Interviewer: How does a small protein grip a surface where strands and loops mix amides, acids and greasy side chains? Polar groups that give up water need new partners, while nonpolar ones need cover. That is the problem for a 65-residue minibinder against a THUMP domain-containing protein from Nitrososphaerota.

The target sequence is: MNSGRKEKDLSKKLISLDLDEGIRIEHQSQPKKLFINRNACGNFVAQLIDKEKNQNSEINNIQYFSSDVEVLEYVKSRFNKNFSISLY

The starting binder is: SLPRFRVFTVLYDPKKGAWYAVYYVDGDPNPRVAYLDDPDQDKMTHRQLVALGKREVRRVLAAAQ

This is the structural model for those sequences.
């Protein structure tokens, strides 16, 4: 897996994400999804949906970030390099 | 006439299996939610979900008049 290329691709997509645009990040083997979009204030909204992470909760984790760097770090921490990027 | 509003974002509710718009009505600092009711919403882009959210908020606000 070319993790550096994926990170570069993700960074480029985050930087170019306009208002009302979003990307979906899916774990390659687990039922784990991340919806990333820009809200009306221009901040990144990252919503993690993870059915296996918590016994009592398939609860969404909603995080707000002001920069693409923070979002990239968040993706790496939750998915490492095991993700795909798709339109959303 | 319909109150002015702004959709802040659209989020997913995994317990309901549905997306919802988070919106503000002009003059009210409290956020509101409106669930989307479209069978194809899981196949929509975020831009499409925001557009659907705006339509749903308009319906809700019109019904409250």
């Amino acid at each position: 897996m070319n993790s550096g290329r994926k990170e570069k691709d993700l960074s480029k997509k985050l930087i170019s994400l306009d208002l009302d645009e979003g990307i979906r990040i899916e774990h390659q083997s687990q039922p784990k999804k991340l919806f990333i979009n820009r809200n009306a204030c221009g901040n990144f909204v990252a919503q993690l949906i993870d059915k296996e992470k918590n016994q009592n909760s398939e609860i969404n984790n909603i995080q707000y970030f002001s920069s693409d760097v923070e979002v990239l770090e968040y993706v790496k921490s939750r998915f490492n390099k095991n993700f795909s990027i798709s339109l959303y | 006439s319909l109150p002015r509003f702004r959709v802040f974002t659209v989020l997913y509710d995994p317990k309901k299996g549905a997306w919802y718009a988070v919106y503000y009505v002009d003059g009210d600092p409290n956020p509101r939610v409106a669930y989307l009711d479209d069978p194809d919403q899981d196949k929509m882009t975020h831009r499409q979900l925001v557009a659907l959210g705006k339509r749903e908020v308009r319906r809700v606000l019109a019904a409250a008049q």

Designer: The structures and binding outcomes here all come from computation, without measurement. The binder's first strand runs past target A40, N39, N37 and Q47, and the start of its helix meets target D20, E21 and Y88. Each candidate is built on, and compared with, the best design so far, called the template.

Interviewer: What does F8D do in the first strand?

Designer: It is predicted to improve binding, and this candidate becomes the template. Phenylalanine lies against target N39 and C41. Aspartate gives up C41 but keeps the backbone pairing with target A40, adding hydrogen bonds to N39 and the A40 backbone. A small acceptor seems to suit this polar spot. Elsewhere, binder R47 switches its salt bridge from target E21 to D20, and binder L49 reaches target Y88.

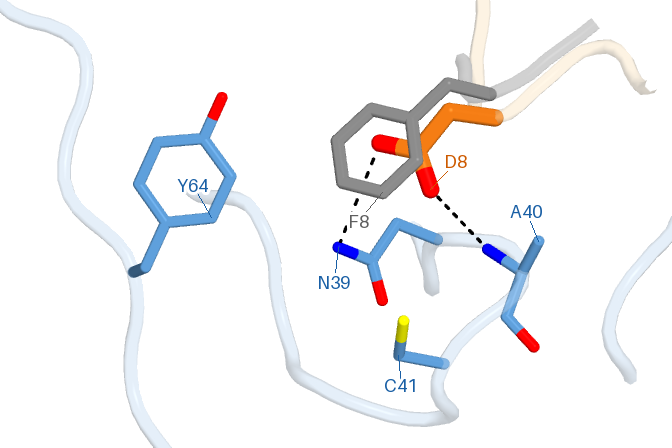
F8D, with the old side chain gray, the new one orange, and target N39, A40, C41 and Y64 blue. Only one of the repeated predictions is pictured each time, with dashes for its possible hydrogen bonds; a bond that most other predictions lack is treated as absent in the text.

Interviewer: And T9V, next door?

Designer: It underperforms badly in silico. Valine has nearly threonine's shape but no hydroxyl, so the hydrogen bond to target N37 disappears, and packing shifts from target N39 to V45. Binder D8 also loses its bond to N39. The greasy contact apparently cannot repay these losses.

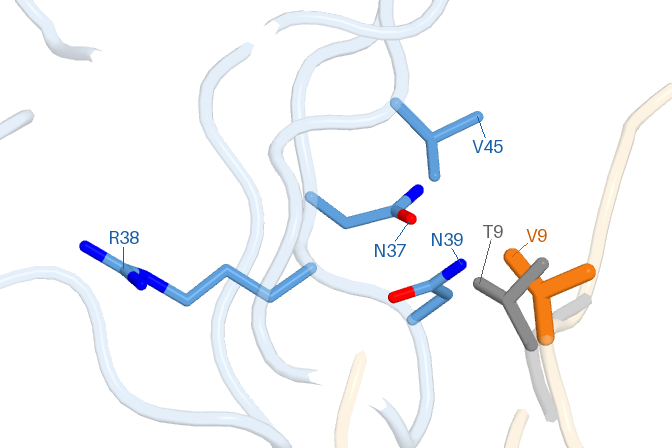
T9V beside target N37, N39 and V45.

Interviewer: What about D8P, V10I, Y12Q and P14Y together?

Designer: They are predicted to impair binding severely, leaving no reliable placement for the binder. Proline lacks both a backbone NH and aspartate's carboxylate, and glutamine removes the ring covering target F35 and I49. Either could matter, but no mutation is isolated.

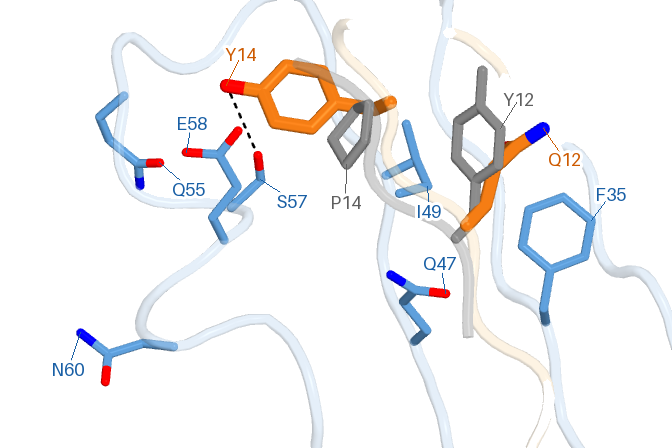
P14Y and Y12Q near target F35, Q47, I49 and N60.

Interviewer: How does R6Y fare with V57A?

Designer: The pair outperforms the template in silico and is carried forward. Arginine in the first strand only grazes target A40, whereas tyrosine rests against it, and binder P14 gains contact with target E58. Binder position 57, in the helix, has no lasting target contact either way. The ring is a plausible cause, though the two mutations cannot be separated.

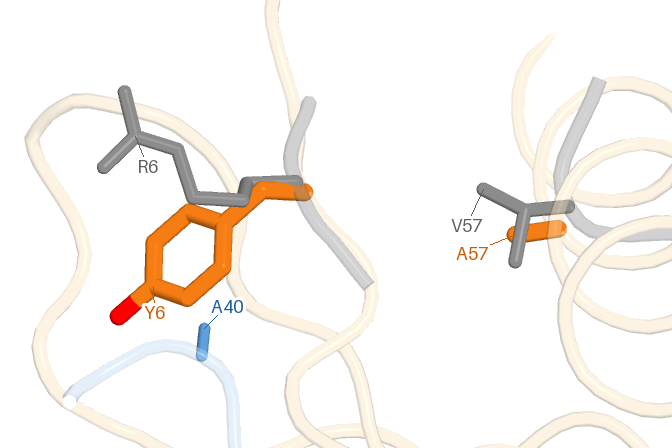
R6Y and V57A, shown with target A40.

Interviewer: And D8Y with M44A?

Designer: That candidate underperforms in silico. Tyrosine makes a hydrogen bond to target N39, which this template's aspartate no longer does, but loses the side-chain bond to the target's A40 backbone. That may be a poor trade. Binder loop position 44 merely brushes target Y88 before and after, although it could still contribute.

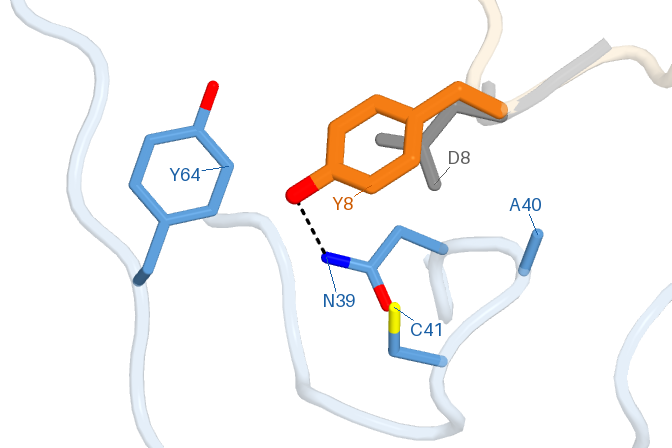
D8Y beside target N39, A40 and C41.

Interviewer: What comes of V10T, Y12H, M44F and L49A?

Designer: Predicted binding is greatly impaired, and the docking becomes uncertain. In the template, binder Y12 covers target F35 and I49, while binder L49 leans on target Y88. Shrinking both may strip away nonpolar packing, but the other mutations could share the blame.

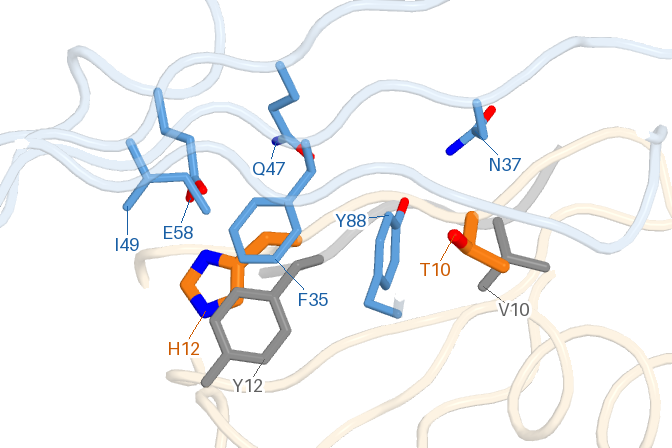
Y12H and V10T near target F35, N37, Q47 and I49.

Interviewer: Consider D8E, L11I, Y12A and R47K.

Designer: This set underperforms by a wide margin in silico, with no dependable complex. Alanine deletes the binder's Y12 ring. The other swaps look conservative, yet they alter reach or branching where the template meets target N39, Q47 and D20, so their costs may add up.

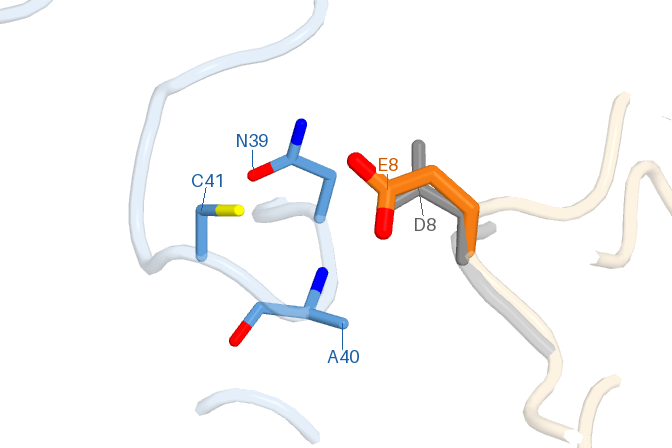
D8E, laid onto the earlier design's pose, beside target N39, A40 and C41.

Interviewer: What about D8H alone?

Designer: It is predicted to impair binding sharply. Like tyrosine, histidine keeps the backbone pairing and bonds to target N39, but lacks aspartate's extra bond to the target's A40 backbone. That suggests a compact carboxylate fits here better than a ring, though the contacts don't explain so large a drop.

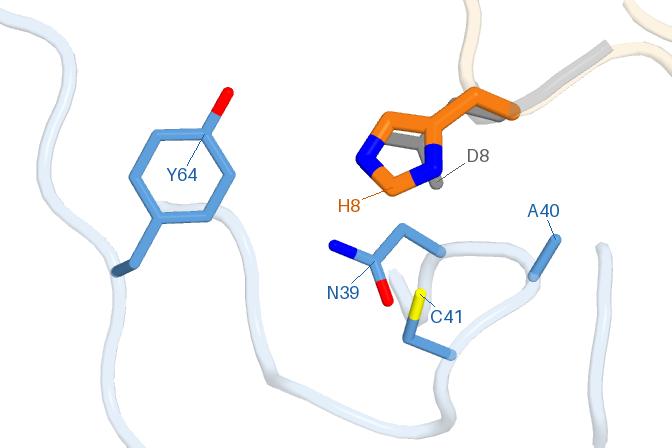
D8H beside target N39, A40 and C41.

Interviewer: In the helix, what does H46T do?

Designer: It performs about the same in silico, so the template stays. Threonine keeps the backbone bond to target Y88, gives up packing there, and hydrogen-bonds to target N37. Binder T9 loses its own bond to N37, binder D8 trades its side-chain bond from target A40 to Y64, and binder R47 gains a salt bridge with target E21. Gains and losses may cancel.

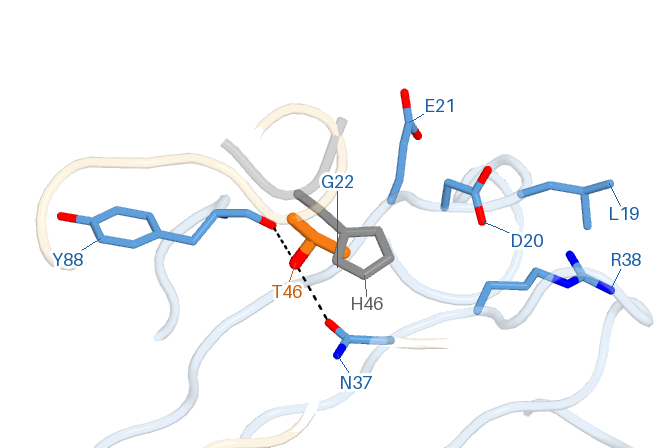
H46T among target D20, E21, N37 and Y88.

Interviewer: And S1G with H46Q?

Designer: Predicted binding is essentially unchanged, and the template is kept. Glutamine reproduces histidine's packing against target D20, E21, N37 and Y88, along with the backbone bond to Y88, so the ring seems dispensable. The binder's first residue makes no stable contact in either form.

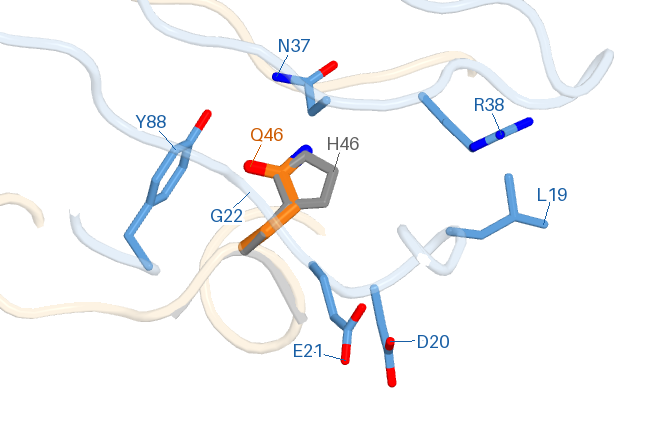
H46Q among target D20, E21, N37 and Y88.

Interviewer: How about L11N with Y12F?

Designer: They underperform heavily in silico, and the binder's position is unresolved. Asparagine puts a polar amide where leucine meets target Q47 and I62, while phenylalanine keeps the ring but drops the hydroxyl. Losing leucine looks like the bigger chemical change, but the hydroxyl may matter too.

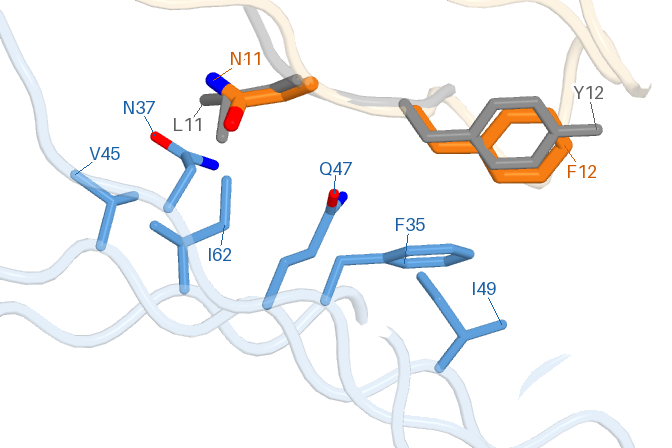
Y12F and L11N near target F35, Q47, I49 and I62.

Interviewer: What happens with V7A, D8P, P14I and R47E?

Designer: They are predicted to impair binding greatly, and no trustworthy arrangement emerges. Binder R47 forms a salt bridge with target D20, so glutamate would likely bring repulsion. Proline may also disturb the strand's pairing with target A40. Neither effect is seen alone.

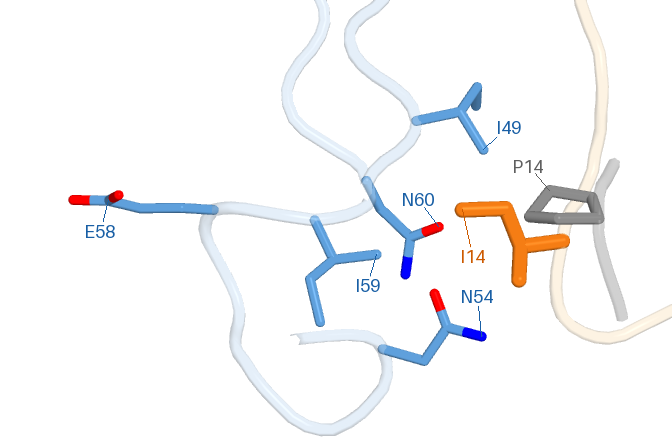
P14I near target I49, E58 and N60.

Interviewer: And Y6M, T9F, L11K and L49D?

Designer: In silico, this candidate underperforms drastically, without a credible docking. Phenylalanine cannot replace threonine's hydrogen bond to target N37, and charges replace the leucines facing target I62 and Y88. Burying unpaired charge is costly, which offers one possible explanation.

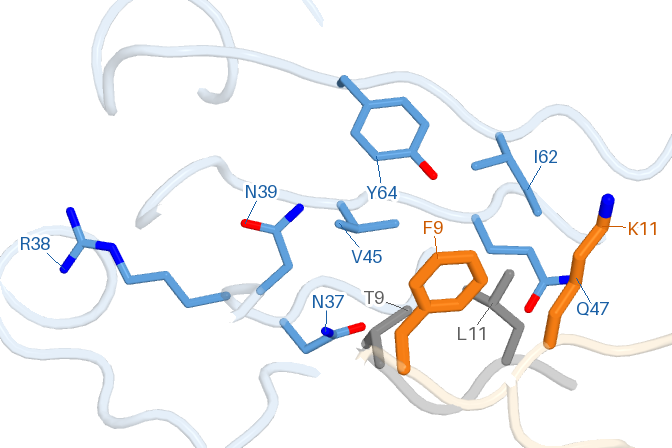
L11K and T9F near target N37, N39, Q47 and I62.

Interviewer: What if L11N comes with Y20K?

Designer: Predicted binding is severely impaired, and the complex is ill defined. Binder Y20, in the second strand, only skims target I62, though it could support the fold. Both candidates carrying L11N fare poorly, which points toward leucine's packing on target Q47 and I62 without proving it.

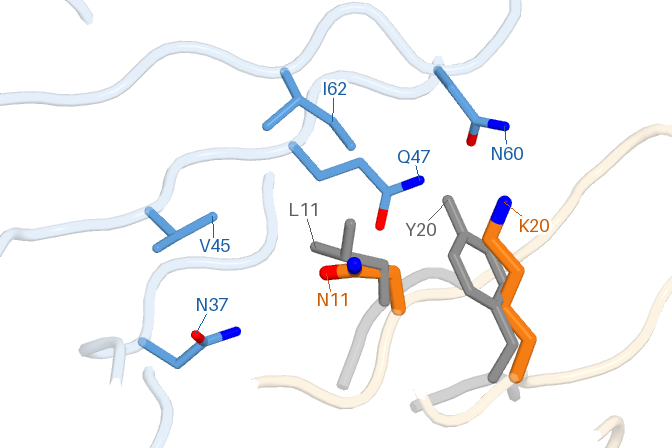
L11N and Y20K near target Q47 and I62.

Interviewer: What of S1G, N30E, H46Q and R59A?

Designer: Together they outperform the template in silico, and all four are carried forward. Glutamine again preserves histidine's contacts, while the other positions have no persistent contact with the target. Since S1G with H46Q is neutral, the gain probably involves N30E in a loop, R59A in the helix, or both. They make the binder more negative, but the contacts don't explain the benefit.

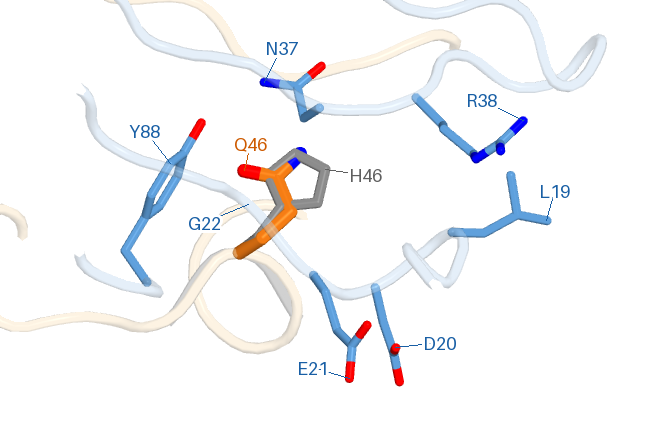
H46Q beside target D20, E21, N37 and Y88.

Interviewer: How do Y6R, D8T, D37N and M44A fare?

Designer: They are predicted to impair binding strongly, with no convincing fit. The first two remove the ring and the carboxylate that engage target A40, possibly loosening that end of the strand. The two loop mutations affect residues with little or no target contact, but cannot be ruled out.

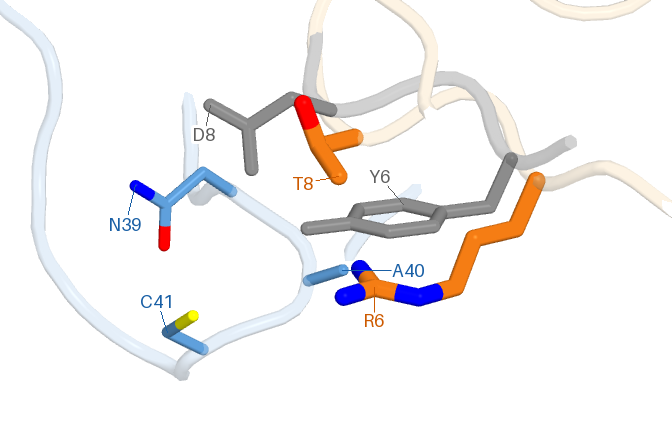
D8T and Y6R beside target N39, A40 and C41.

Interviewer: And D8Q, V10T, W19I and T45I?

Designer: That combination underperforms severely in silico, and its bound geometry is unreliable. Binder W19, in the second strand, spans target F35 and Y88, which isoleucine is probably too small to do. The binder's D8 carboxylate also goes, and residues facing target N37 and Y88 change, so the cause stays open.

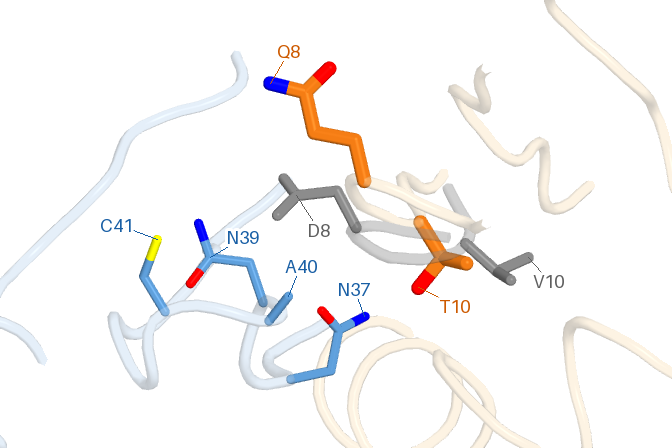
D8Q and V10T, laid onto the earlier design's pose, near target N37, N39 and A40.

Interviewer: What does P14L do?

Designer: It is predicted to impair binding, so the template stands. Proline, in the loop after the first strand, nestles against target I49, E58 and N60. Leucine keeps I49 and reaches target K51 but loses the other two. Proline's compact, rigid ring may hold this loop in a better shape.

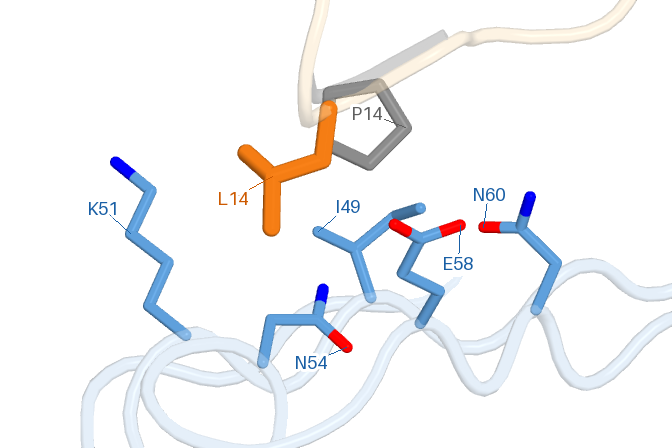
P14L near target I49, K51, E58 and N60.

Interviewer: Which design is best overall?

Designer: The one carrying S1G, R6Y, F8D, N30E, H46Q, V57A and R59A. It far outperforms the starting binder in silico, with a confidently predicted interface.

Its sequence is: GLPRFYVDTVLYDPKKGAWYAVYYVDGDPEPRVAYLDDPDQDKMTQRQLVALGKREARAVLAAAQ

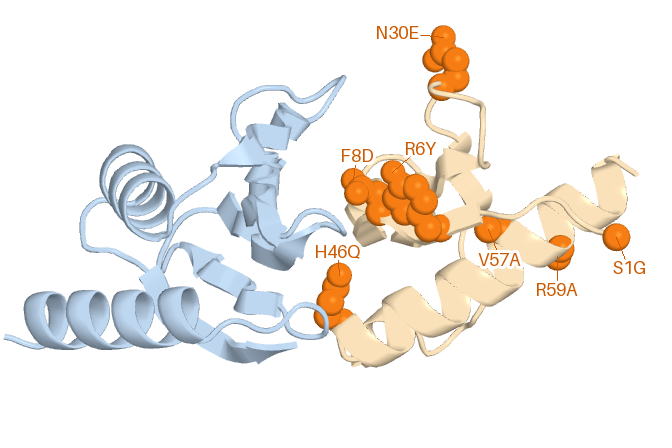
The whole final complex, with the target pale blue, the binder pale orange, and side chains that differ from the start as orange spheres.

Interviewer: So what does this target want from a binder?

Designer: The predictions favor a strand whose backbone bonds to target A40, N37 and Q47. Single mutations give the clearest preferences: binder D8 as a small acceptor beside target A40, binder T9 with its hydroxyl toward target N37, and binder P14 against target I49, E58 and N60.

Combined mutations suggest, less firmly, aromatic rings at binder positions 6, 12 and 19, leucines at 11 and 49, and arginine at 47 opposite target D20. Binder position 46 accepts histidine, glutamine or threonine, all keeping the backbone bond to target Y88. The predictions argue against rings at binder position 8 and valine at 9, and probably also against proline within the strand, polar replacements for those leucines, and an acid facing target D20.